# An antibody Fv against YhcF

The target was YhcF, a GntR-family DNA-binding transcriptional regulator from Bacillota.

Target sequence: MKIEFDERTPIYIQIMDIIKRDIVTKKLKGGDKLPSVREMAESLKVNPNTVQRAYQELERENVTYTQRGMGTFITENTEKLASLKKEMAKEIIESFVTGMRSLGFNSNEILEIIKEYLKKEVN

Starting Fv, numbered sequentially along each chain: VH: EVQLVQSGAEVKKPGSSVKVSCKASGGTFKKYVISWVRQAPGQGLEWMGGYSSRFRVANYAQKFQGRVTITADESTSTAYMELSSLRSEDTAVYYCARREPEISKRTGTELDLLKYWGQGTLVTVSS VL: DIQMTQSPSSLSASVGDRVTITCRASQSIDHNLNWYQQKPGKAPKLLIYDADSLQSGVPSRFSGSGSGTDFTLTISSLQPEDFATYYCQQDSIEGFTFGQGTKLEIK

Folding the sequences together gives this model.
Amino acid sequence: MKIEFDERTPIYIQIMDIIKRDIVTKKLKGGDKLPSVREMAESLKVNPNTVQRAYQELERENVTYTQRGMGTFITENTEKLASLKKEMAKEIIESFVTGMRSLGFNSNEILEIIKEYLKKEVN
Amino acid sequence: EVQLVQSGAEVKKPGSSVKVSCKASGGTFKKYVISWVRQAPGQGLEWMGGYSSRFRVANYAQKFQGRVTITADESTSTAYMELSSLRSEDTAVYYCARREPEISKRTGTELDLLKYWGQGTLVTVSS
Amino acid sequence: DIQMTQSPSSLSASVGDRVTITCRASQSIDHNLNWYQQKPGKAPKLLIYDADSLQSGVPSRFSGSGSGTDFTLTISSLQPEDFATYYCQQDSIEGFTFGQGTKLEIK
């Protein structure tokens, strides 16, 4: 996978987002083992300490679980996994709605614009 | 109380394989990590790998990757370690060891402690 | 791999002596270090976990200290049953590594 990192956001946060996106798109499932810190660092061409930081933060958020001597695994908590997609989408929705209202669109107008946009994409 | 009982001593020829069993009694086998540790005569301890019953996967030390297979049978509470392509330097006592959950006083998180050990299985590799 | 180096390799001491054994990791392992005692012909026995926590049933004359790369095991007043080989072990996420051992002999 080719990864281009944004200079504005800390790299470890971007690594966390890559993993979370793989979870919500079902490329990673509950109980799956993440690559080792070394393997991930080599794959992404980043410092191993940055990957380690990302893995530590994912565990703090209960997205992953560490079993010492065995590795780091995606949580089996189906409720957490189901809520992850919703949590990630919330920021996008809030930013979009805020932006649209700053341009003077009301709720009904926003809904119509979204509907029309999605119609073009399907056809 | 958890007890780990291993299979008996074995004498093997170079190039062959050995499979050592480790049967747990008392406690539960589910949600445990079984580790295998060996010790050559007069030498120190060497971790070979382990098996997680929770995730049903094995993890191996790099030195043994490709030669060792660690499996478990939950219905009999028995773990197995198979080492192939044996050499004279594989002569050692092989231990199984099992984690007992403990809470870190520092972090409040769960620790993986090798608390229960089997009696050891001597494997001798000689021509 | 994280290498663990123990010092000294062997040590002679008398009953009642205070003994210190050291362990150095090749990279920081925070507090992820355990200590084991092994007597001849026996499996290892866990003494100290998480660098400084005493395992249940282990006498209070045993203590551990350190963090990062440098760790010590201390026996405050040796007893006859303490003559054994001692191992440190790091328990990182990706795998375990033992030190080479320290043999403690009666003088």

All structures and binding outcomes here were computed by structure prediction, and none was measured.

## The heavy-chain loops and CDR-L3

Round 1 made heavy-chain N59M/E110Y, in CDR-H2 and CDR-H3. The starting design, which served as the baseline, had no reliable placement on the target, so Asn59 and Glu110 had no known partners. The pair was predicted to be harmful. Trading these polar side chains for more hydrophobic ones left the placement uncertain.

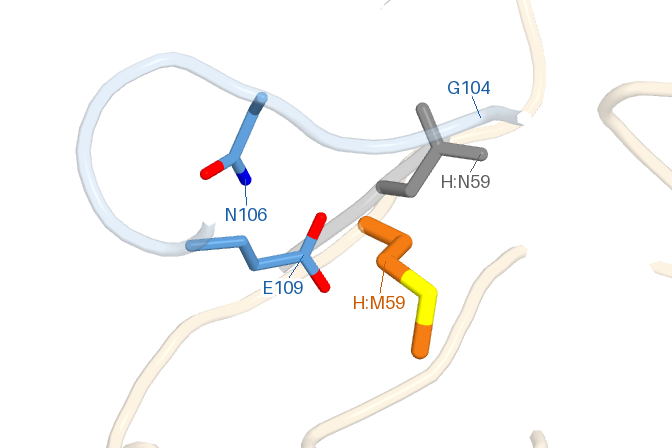
An overlay shows heavy-chain N59M with target Gly104, Asn106 and Glu109, coloured as in all close-ups: old side chain gray, new one orange, target blue. These views use one predicted model apiece and draw its polar contacts as dashes; some don't hold up in repeat predictions, and the text doesn't count them.

Round 2 combined heavy-chain R54Y with light-chain I93T/F96L, replacing a charged CDR-H2 residue and two hydrophobic CDR-L3 residues, all without assignable contacts. These swaps were predicted to be harmful. No dependable interface emerged to explain why.

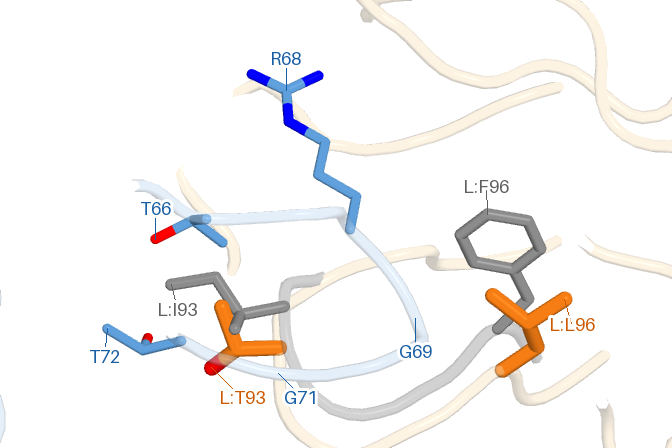
Light-chain I93T/F96L is shown with target Thr66, Arg68, Gly69, Gly71 and Thr72.

Round 3 enlarged three residues whose partners were likewise unknown, through heavy-chain V33I/S52Y and light-chain G95Y. The added bulk was predicted to be harmful, and the Fv still had no settled position.

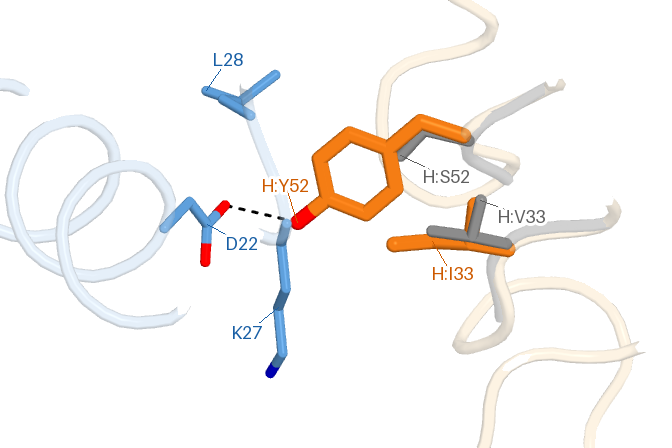
Heavy-chain V33I/S52Y is overlaid near target Asp22, Lys27 and Leu28.

In round 4, heavy-chain F55Y/E110S and light-chain I93V added a hydroxyl to a ring, removed a charge and shortened a branched side chain, again without known contacts. The prediction was that this set was harmful. The docking remained too uncertain to suggest a cause.

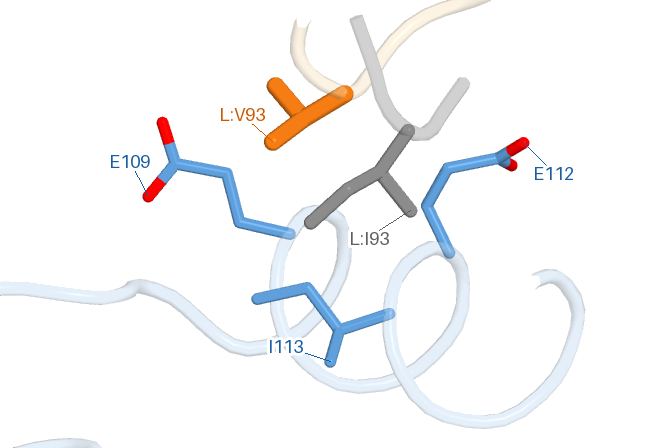
An overlay places light-chain I93V beside target Glu109, Glu112 and Ile113.

Round 5 tried heavy-chain N59D/R99K, turning an amide into an acid and exchanging one base for another. Neither old residue had an identifiable partner. The swaps were predicted to be harmful, with no trustworthy complex to interpret, and the starting design remained the baseline.

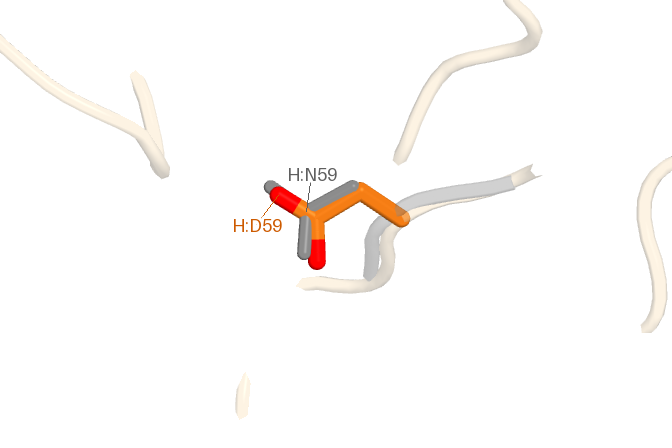
Heavy-chain N59D appears in an overlay, with no target residue close enough to draw.

Round 6 introduced heavy-chain V33L/E100I/T109L at three positions in CDR-H1 and CDR-H3 with no established contacts. The trio was predicted to be helpful and became the baseline.

The Fv now took up a definite position. Heavy-chain Leu33 lay against target Gln67 and Met70, on a strand-and-loop segment, while heavy-chain Leu109 rested on target Gln56, Glu59 and Arg60 in a helix. Heavy-chain Ile100 made no consistent contact. Even charged side chains have carbon stems that leucine can pack against, so the leucines may have anchored the Fv, although no swap was tested alone.

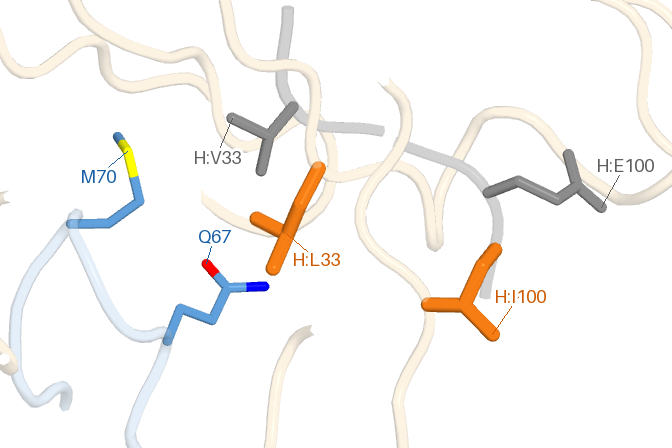
Heavy-chain V33L/E100I is shown with target Gln67 and Met70.

## Around target Tyr65 and the Arg68 loop

Round 7 joined heavy-chain A58T/R99L to light-chain S92Y. Heavy-chain Ala58 had grazed target Met70, and heavy-chain Arg99 had packed against target Arg68 and hydrogen-bonded to its backbone. Light-chain Ser92 had shared a backbone hydrogen bond with target Gly69. Together the swaps were predicted to be helpful, and all were carried forward.

Light-chain Tyr92 reached the target helix, hydrogen-bonding to Asn49 and lying against Gln52. Heavy-chain Thr58 and Leu99 only brushed target Met70 and Arg68, respectively. Elsewhere, heavy-chain Arg54 gained a hydrogen bond to target Tyr65, and light-chain Glu94 lost one to the backbone of target Val37. Tyrosine's reach may have helped, as may removing a positive charge beside target Arg68.

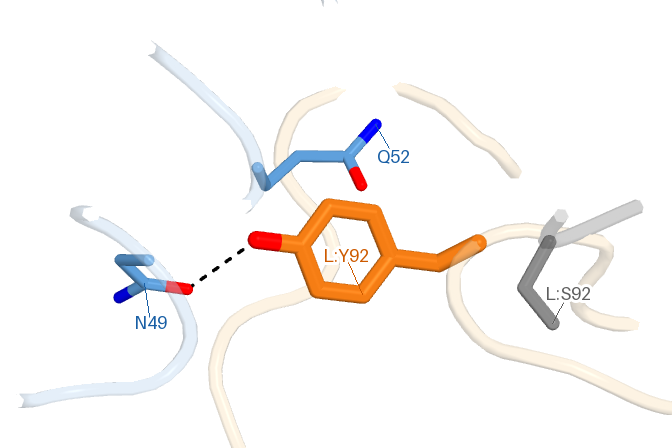
Light-chain S92Y is shown with target Asn49 and Gln52.

Round 8 made heavy-chain R54F/E110F. Both old residues had packed against target Tyr65 and hydrogen-bonded to it, and Arg54 had also formed a salt bridge with target Glu76. The change was predicted to be severely harmful. The Fv lost its defined placement, plausibly because phenylalanine side chains could supply neither the hydrogen bonds nor the charge pairing.

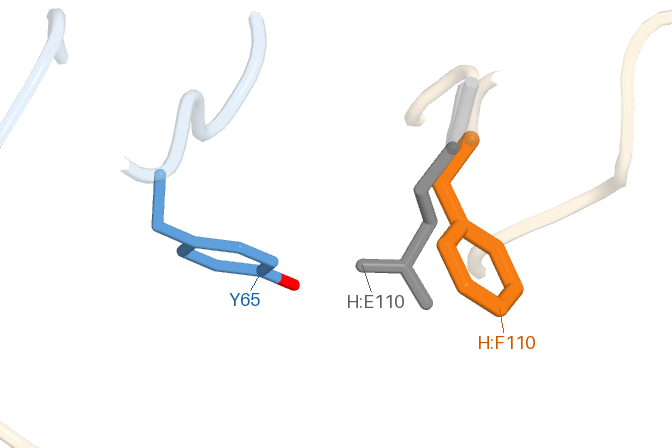
Heavy-chain E110F is overlaid beside target Tyr65.

Round 9 tested light-chain S28M/N32Q/I93L. The old contacts were all marginal: Ser28 with target Asn49, Asn32 with target Arg68, and Ile93 with target Val37, Arg38 and Pro48. This set was predicted to be harmless but brought no clear gain, so the baseline stayed.

Light-chain Met28 still only skimmed target Asn49, while light-chain Gln32 hydrogen-bonded to target Gln56 and light-chain Leu93 settled against target Val37. However, the backbone of light-chain Asp91 lost its hydrogen bond to target Arg68. The gains and the loss may have cancelled.

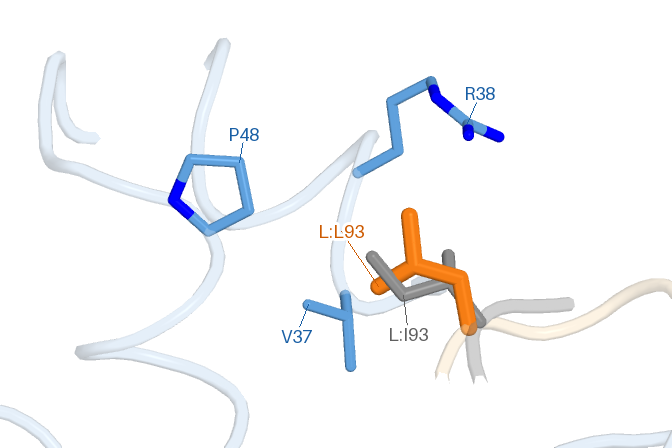
Light-chain I93L is shown with target Val37, Arg38 and Pro48.

Round 10 brought together heavy-chain S52T/F55Y and light-chain Y92F. Heavy-chain Ser52 had hydrogen-bonded to target Gln67 and touched Met70, while heavy-chain Phe55 had nestled among target Gly31, Tyr65, Gln67 and Phe73. Light-chain Tyr92 had held target Asn49 and Gln52. The combination was predicted to be very harmful.

No reliable complex remained. The extra methyl and hydroxyl may have crowded CDR-H2, and phenylalanine at light-chain 92 had no hydroxyl to bond with. Conservative swaps can matter greatly where the fit is close.

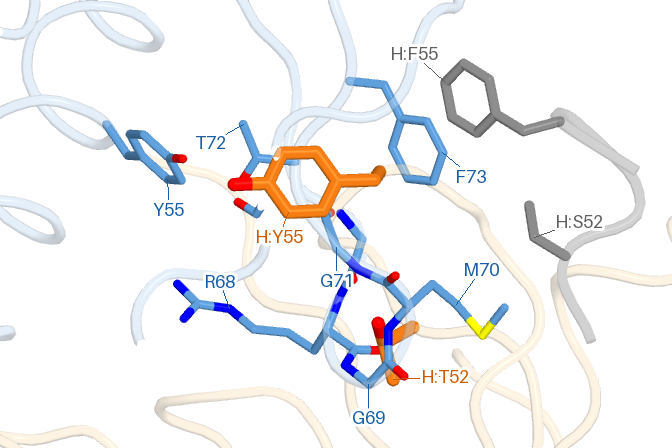
Heavy-chain S52T/F55Y is overlaid on target residues including Gln67, Met70 and Phe73.

Round 11 paired heavy-chain E110K/L111T with light-chain N32D. Heavy-chain Glu110 had packed on and hydrogen-bonded to target Tyr65, whereas heavy-chain Leu111 and light-chain Asn32 had scarcely reached target Arg68. These swaps were predicted to be helpful and entered the baseline.

Target Arg68 gained a hydrogen bond from heavy-chain Thr111, a salt bridge with light-chain Asp32 and packing from light-chain Asp91. Arginine's positive guanidinium group suits such oxygen-rich surroundings, which probably explained the gain. Heavy-chain Lys110 still lay against target Tyr65 without the hydrogen bond, suggesting that this bond was dispensable.

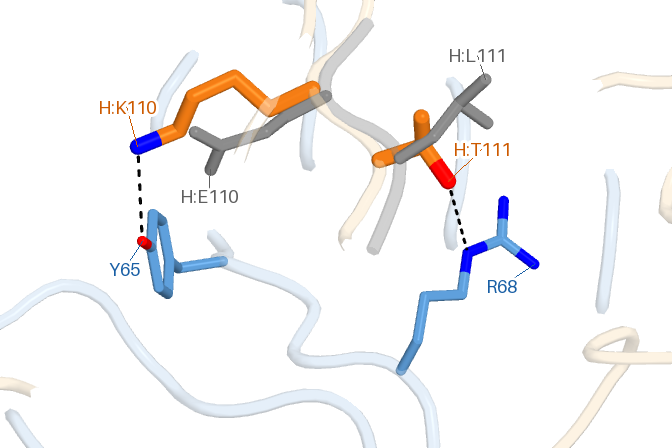
Heavy-chain E110K/L111T is shown with target Tyr65 and Arg68.

## CDR-H2 and the target's Gly69 to Phe73 stretch

Round 12 made heavy-chain G50Y/N59Y and light-chain G95A. Heavy-chain Gly50 had been just within reach of target Met70, and light-chain Gly95 of target Gly69. Heavy-chain Asn59 had hydrogen-bonded to the backbone of target Gly69 and packed against Met70. The prediction marked the set as strongly harmful.

The docking became uncertain. Each swap added bulk beside the same target loop, so crowding was a likely cause. A glycine with little contact may still matter by leaving room.

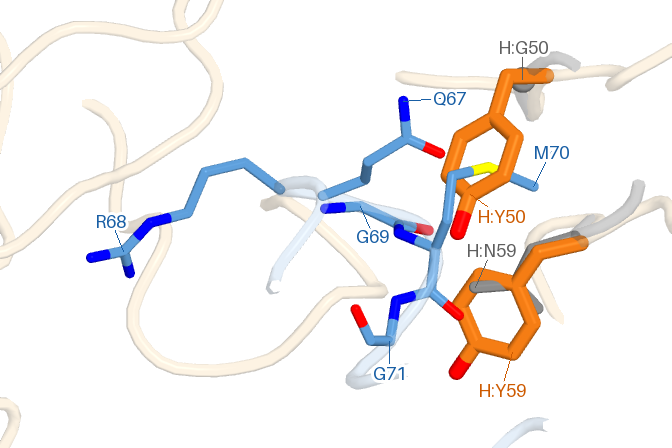
Heavy-chain G50Y/N59Y is overlaid on the target segment from Gln67 to Gly71.

In round 13, heavy-chain F55M/K110Y accompanied light-chain D32W. Heavy-chain Phe55 had contacted target Gly31, Tyr65, Gln67, Phe73 and Glu76, heavy-chain Lys110 had leaned on target Tyr65, and light-chain Asp32 had paired with target Arg68. This was predicted to be markedly harmful.

The model no longer placed the Fv with confidence. Methionine lacked the flat ring that had fitted among the target's aromatics, and tryptophan replaced a complementary charge with bulk. Either could have contributed, as could the tyrosine.

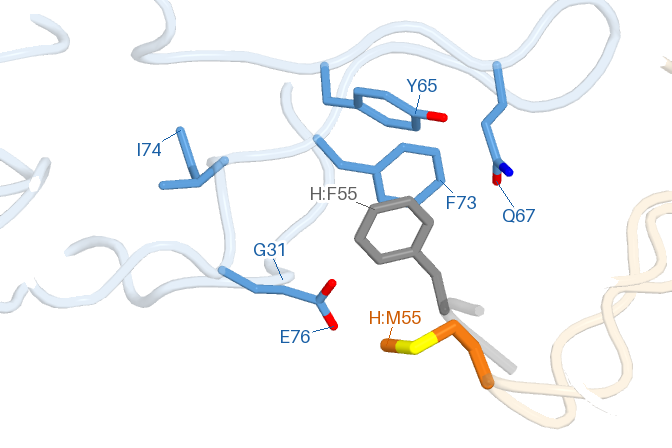
Heavy-chain F55M is overlaid among target Gly31, Tyr65, Gln67, Phe73, Ile74 and Glu76.

Round 14 tried heavy-chain V57I/L99G/D112G. Val57 had sat against target Met70 and Phe73, Leu99 had lightly touched target Arg68, and Asp112 had packed against that arginine and hydrogen-bonded to its backbone. The swaps were predicted to be highly harmful.

Again the complex lost definition. Removing Asp112 took a partner from target Arg68, and the new glycines may have loosened CDR-H3. The larger isoleucine could not be judged separately.

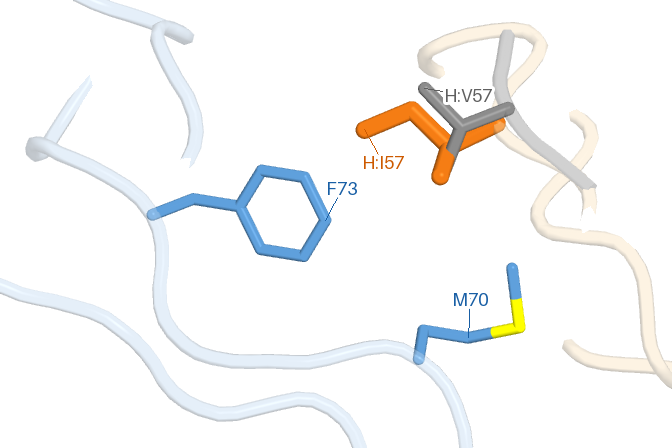
Heavy-chain V57I is overlaid beside target Met70 and Phe73.

Round 15 combined heavy-chain L33F/S52V with light-chain G95R. Heavy-chain Leu33 and Ser52 had both touched target Met70 and Gln67, the serine through a hydrogen bond to the latter, and light-chain Gly95 had grazed target Gly69. The trio was predicted to be harmful.

The Fv docked differently. Heavy-chain Phe33 had no steady partner, heavy-chain Val52 met target Asp32, and light-chain Arg95 formed a salt bridge with target Glu76. The larger side chains probably fitted the earlier arrangement poorly, and the new contacts did not compensate.

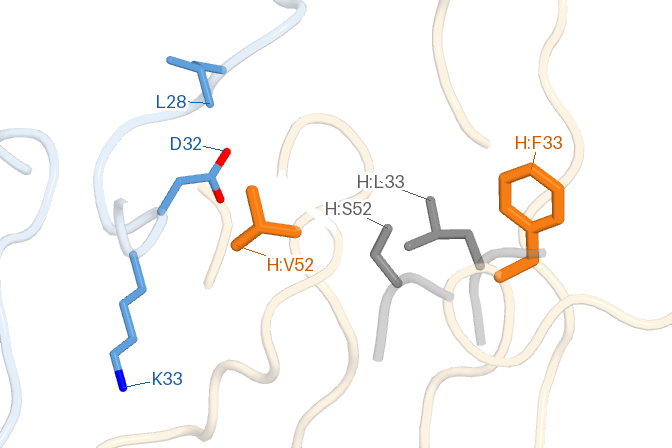
Heavy-chain L33F/S52V appears in an overlay with target Leu28, Asp32 and Lys33.

## CDR-H3 and the target helix

Round 16 made heavy-chain L109F and light-chain D30E/I93V. Heavy-chain Leu109 had spanned target Gln56, Glu59 and Arg60. Light-chain Asp30 had made glancing contact with target Gln56, and light-chain Ile93 with target Val37 and Gly69. The result was predicted to be very harmful.

Heavy-chain Phe109 retained only target Arg60, light-chain Glu30 stayed marginal, and light-chain Val93 had no consistent contact. Heavy-chain Thr107 also lost its backbone hydrogen bond to target Arg60, and heavy-chain Lys110 left target Tyr65. The rigid ring may have fitted the helix less well than leucine and displaced its neighbours.

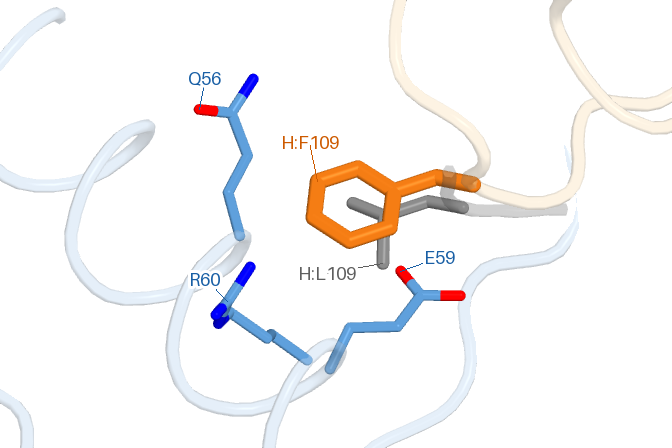
Heavy-chain L109F is shown with target Gln56, Glu59 and Arg60.

Round 17 joined heavy-chain P101R to light-chain I93S. Heavy-chain Pro101 had made no lasting contact, and light-chain Ile93 had only brushed target Val37 and Gly69. The pair was predicted to be helpful and was kept.

Heavy-chain Arg101 formed a salt bridge with target Glu59, packed on and hydrogen-bonded to target Tyr65, and hydrogen-bonded to the backbone of target Thr66. Light-chain Ser93 had no steady partner, but light-chain Asp30 and Tyr92 gained hydrogen bonds to target Gln52. Heavy-chain Lys110 lost its packing on target Tyr65. The long, charged arginine, linking helix and strand, was the likelier contributor, though it was not isolated.

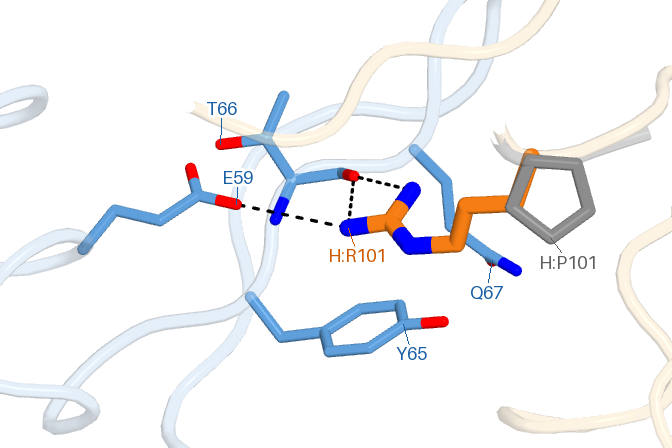
Heavy-chain P101R is shown with target Glu59, Tyr65, Thr66 and Gln67.

## The whole interface

The best design came from round 17 and carried heavy-chain V33L/A58T/R99L/E100I/P101R/T109L/E110K/L111T and light-chain N32D/S92Y/I93S. It was predicted to be far better than the start, with moderate confidence in its interface.

Its sequence: VH: EVQLVQSGAEVKKPGSSVKVSCKASGGTFKKYLISWVRQAPGQGLEWMGGYSSRFRVTNYAQKFQGRVTITADESTSTAYMELSSLRSEDTAVYYCARLIREISKRTGLKTDLLKYWGQGTLVTVSS VL: DIQMTQSPSSLSASVGDRVTITCRASQSIDHDLNWYQQKPGKAPKLLIYDADSLQSGVPSRFSGSGSGTDFTLTISSLQPEDFATYYCQQDYSEGFTFGQGTKLEIK

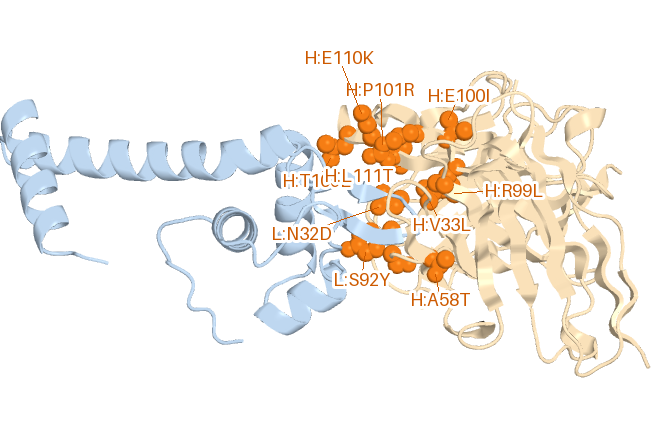
The final complex is shown with the target pale blue, the binder pale orange and side chains that differ from the start as orange spheres.

Because swaps always came in groups, preferences at single positions remained inferences. The predictions favored surrounding target Arg68 with acids and hydrogen-bond partners: light-chain Asp32 and Asp91, and heavy-chain Thr111 and Asp112. Light-chain Phe96 packed alongside, and light-chain Glu94 paired with target Lys33.

On the target's strands, they favored a close fit from heavy-chain Leu33, Phe55 and Val57, with small polar Ser52 and Asn59 bonding to target Gln67 and Gly69. Heavy-chain arginines at 54 and 101 suited target Tyr65 and the acids Glu76 and Glu59. Along the helix, the preferred partners were leucine at heavy-chain 109 and hydrogen-bonding side chains at light-chain 30 and 92, facing target Gln52.

The predictions disfavored sets that added bulk at heavy-chain 50, 52 and 59 or light-chain 95, put rings at heavy-chain 33, 54, 109 or 110, replaced heavy-chain Phe55, or removed the acids around target Arg68.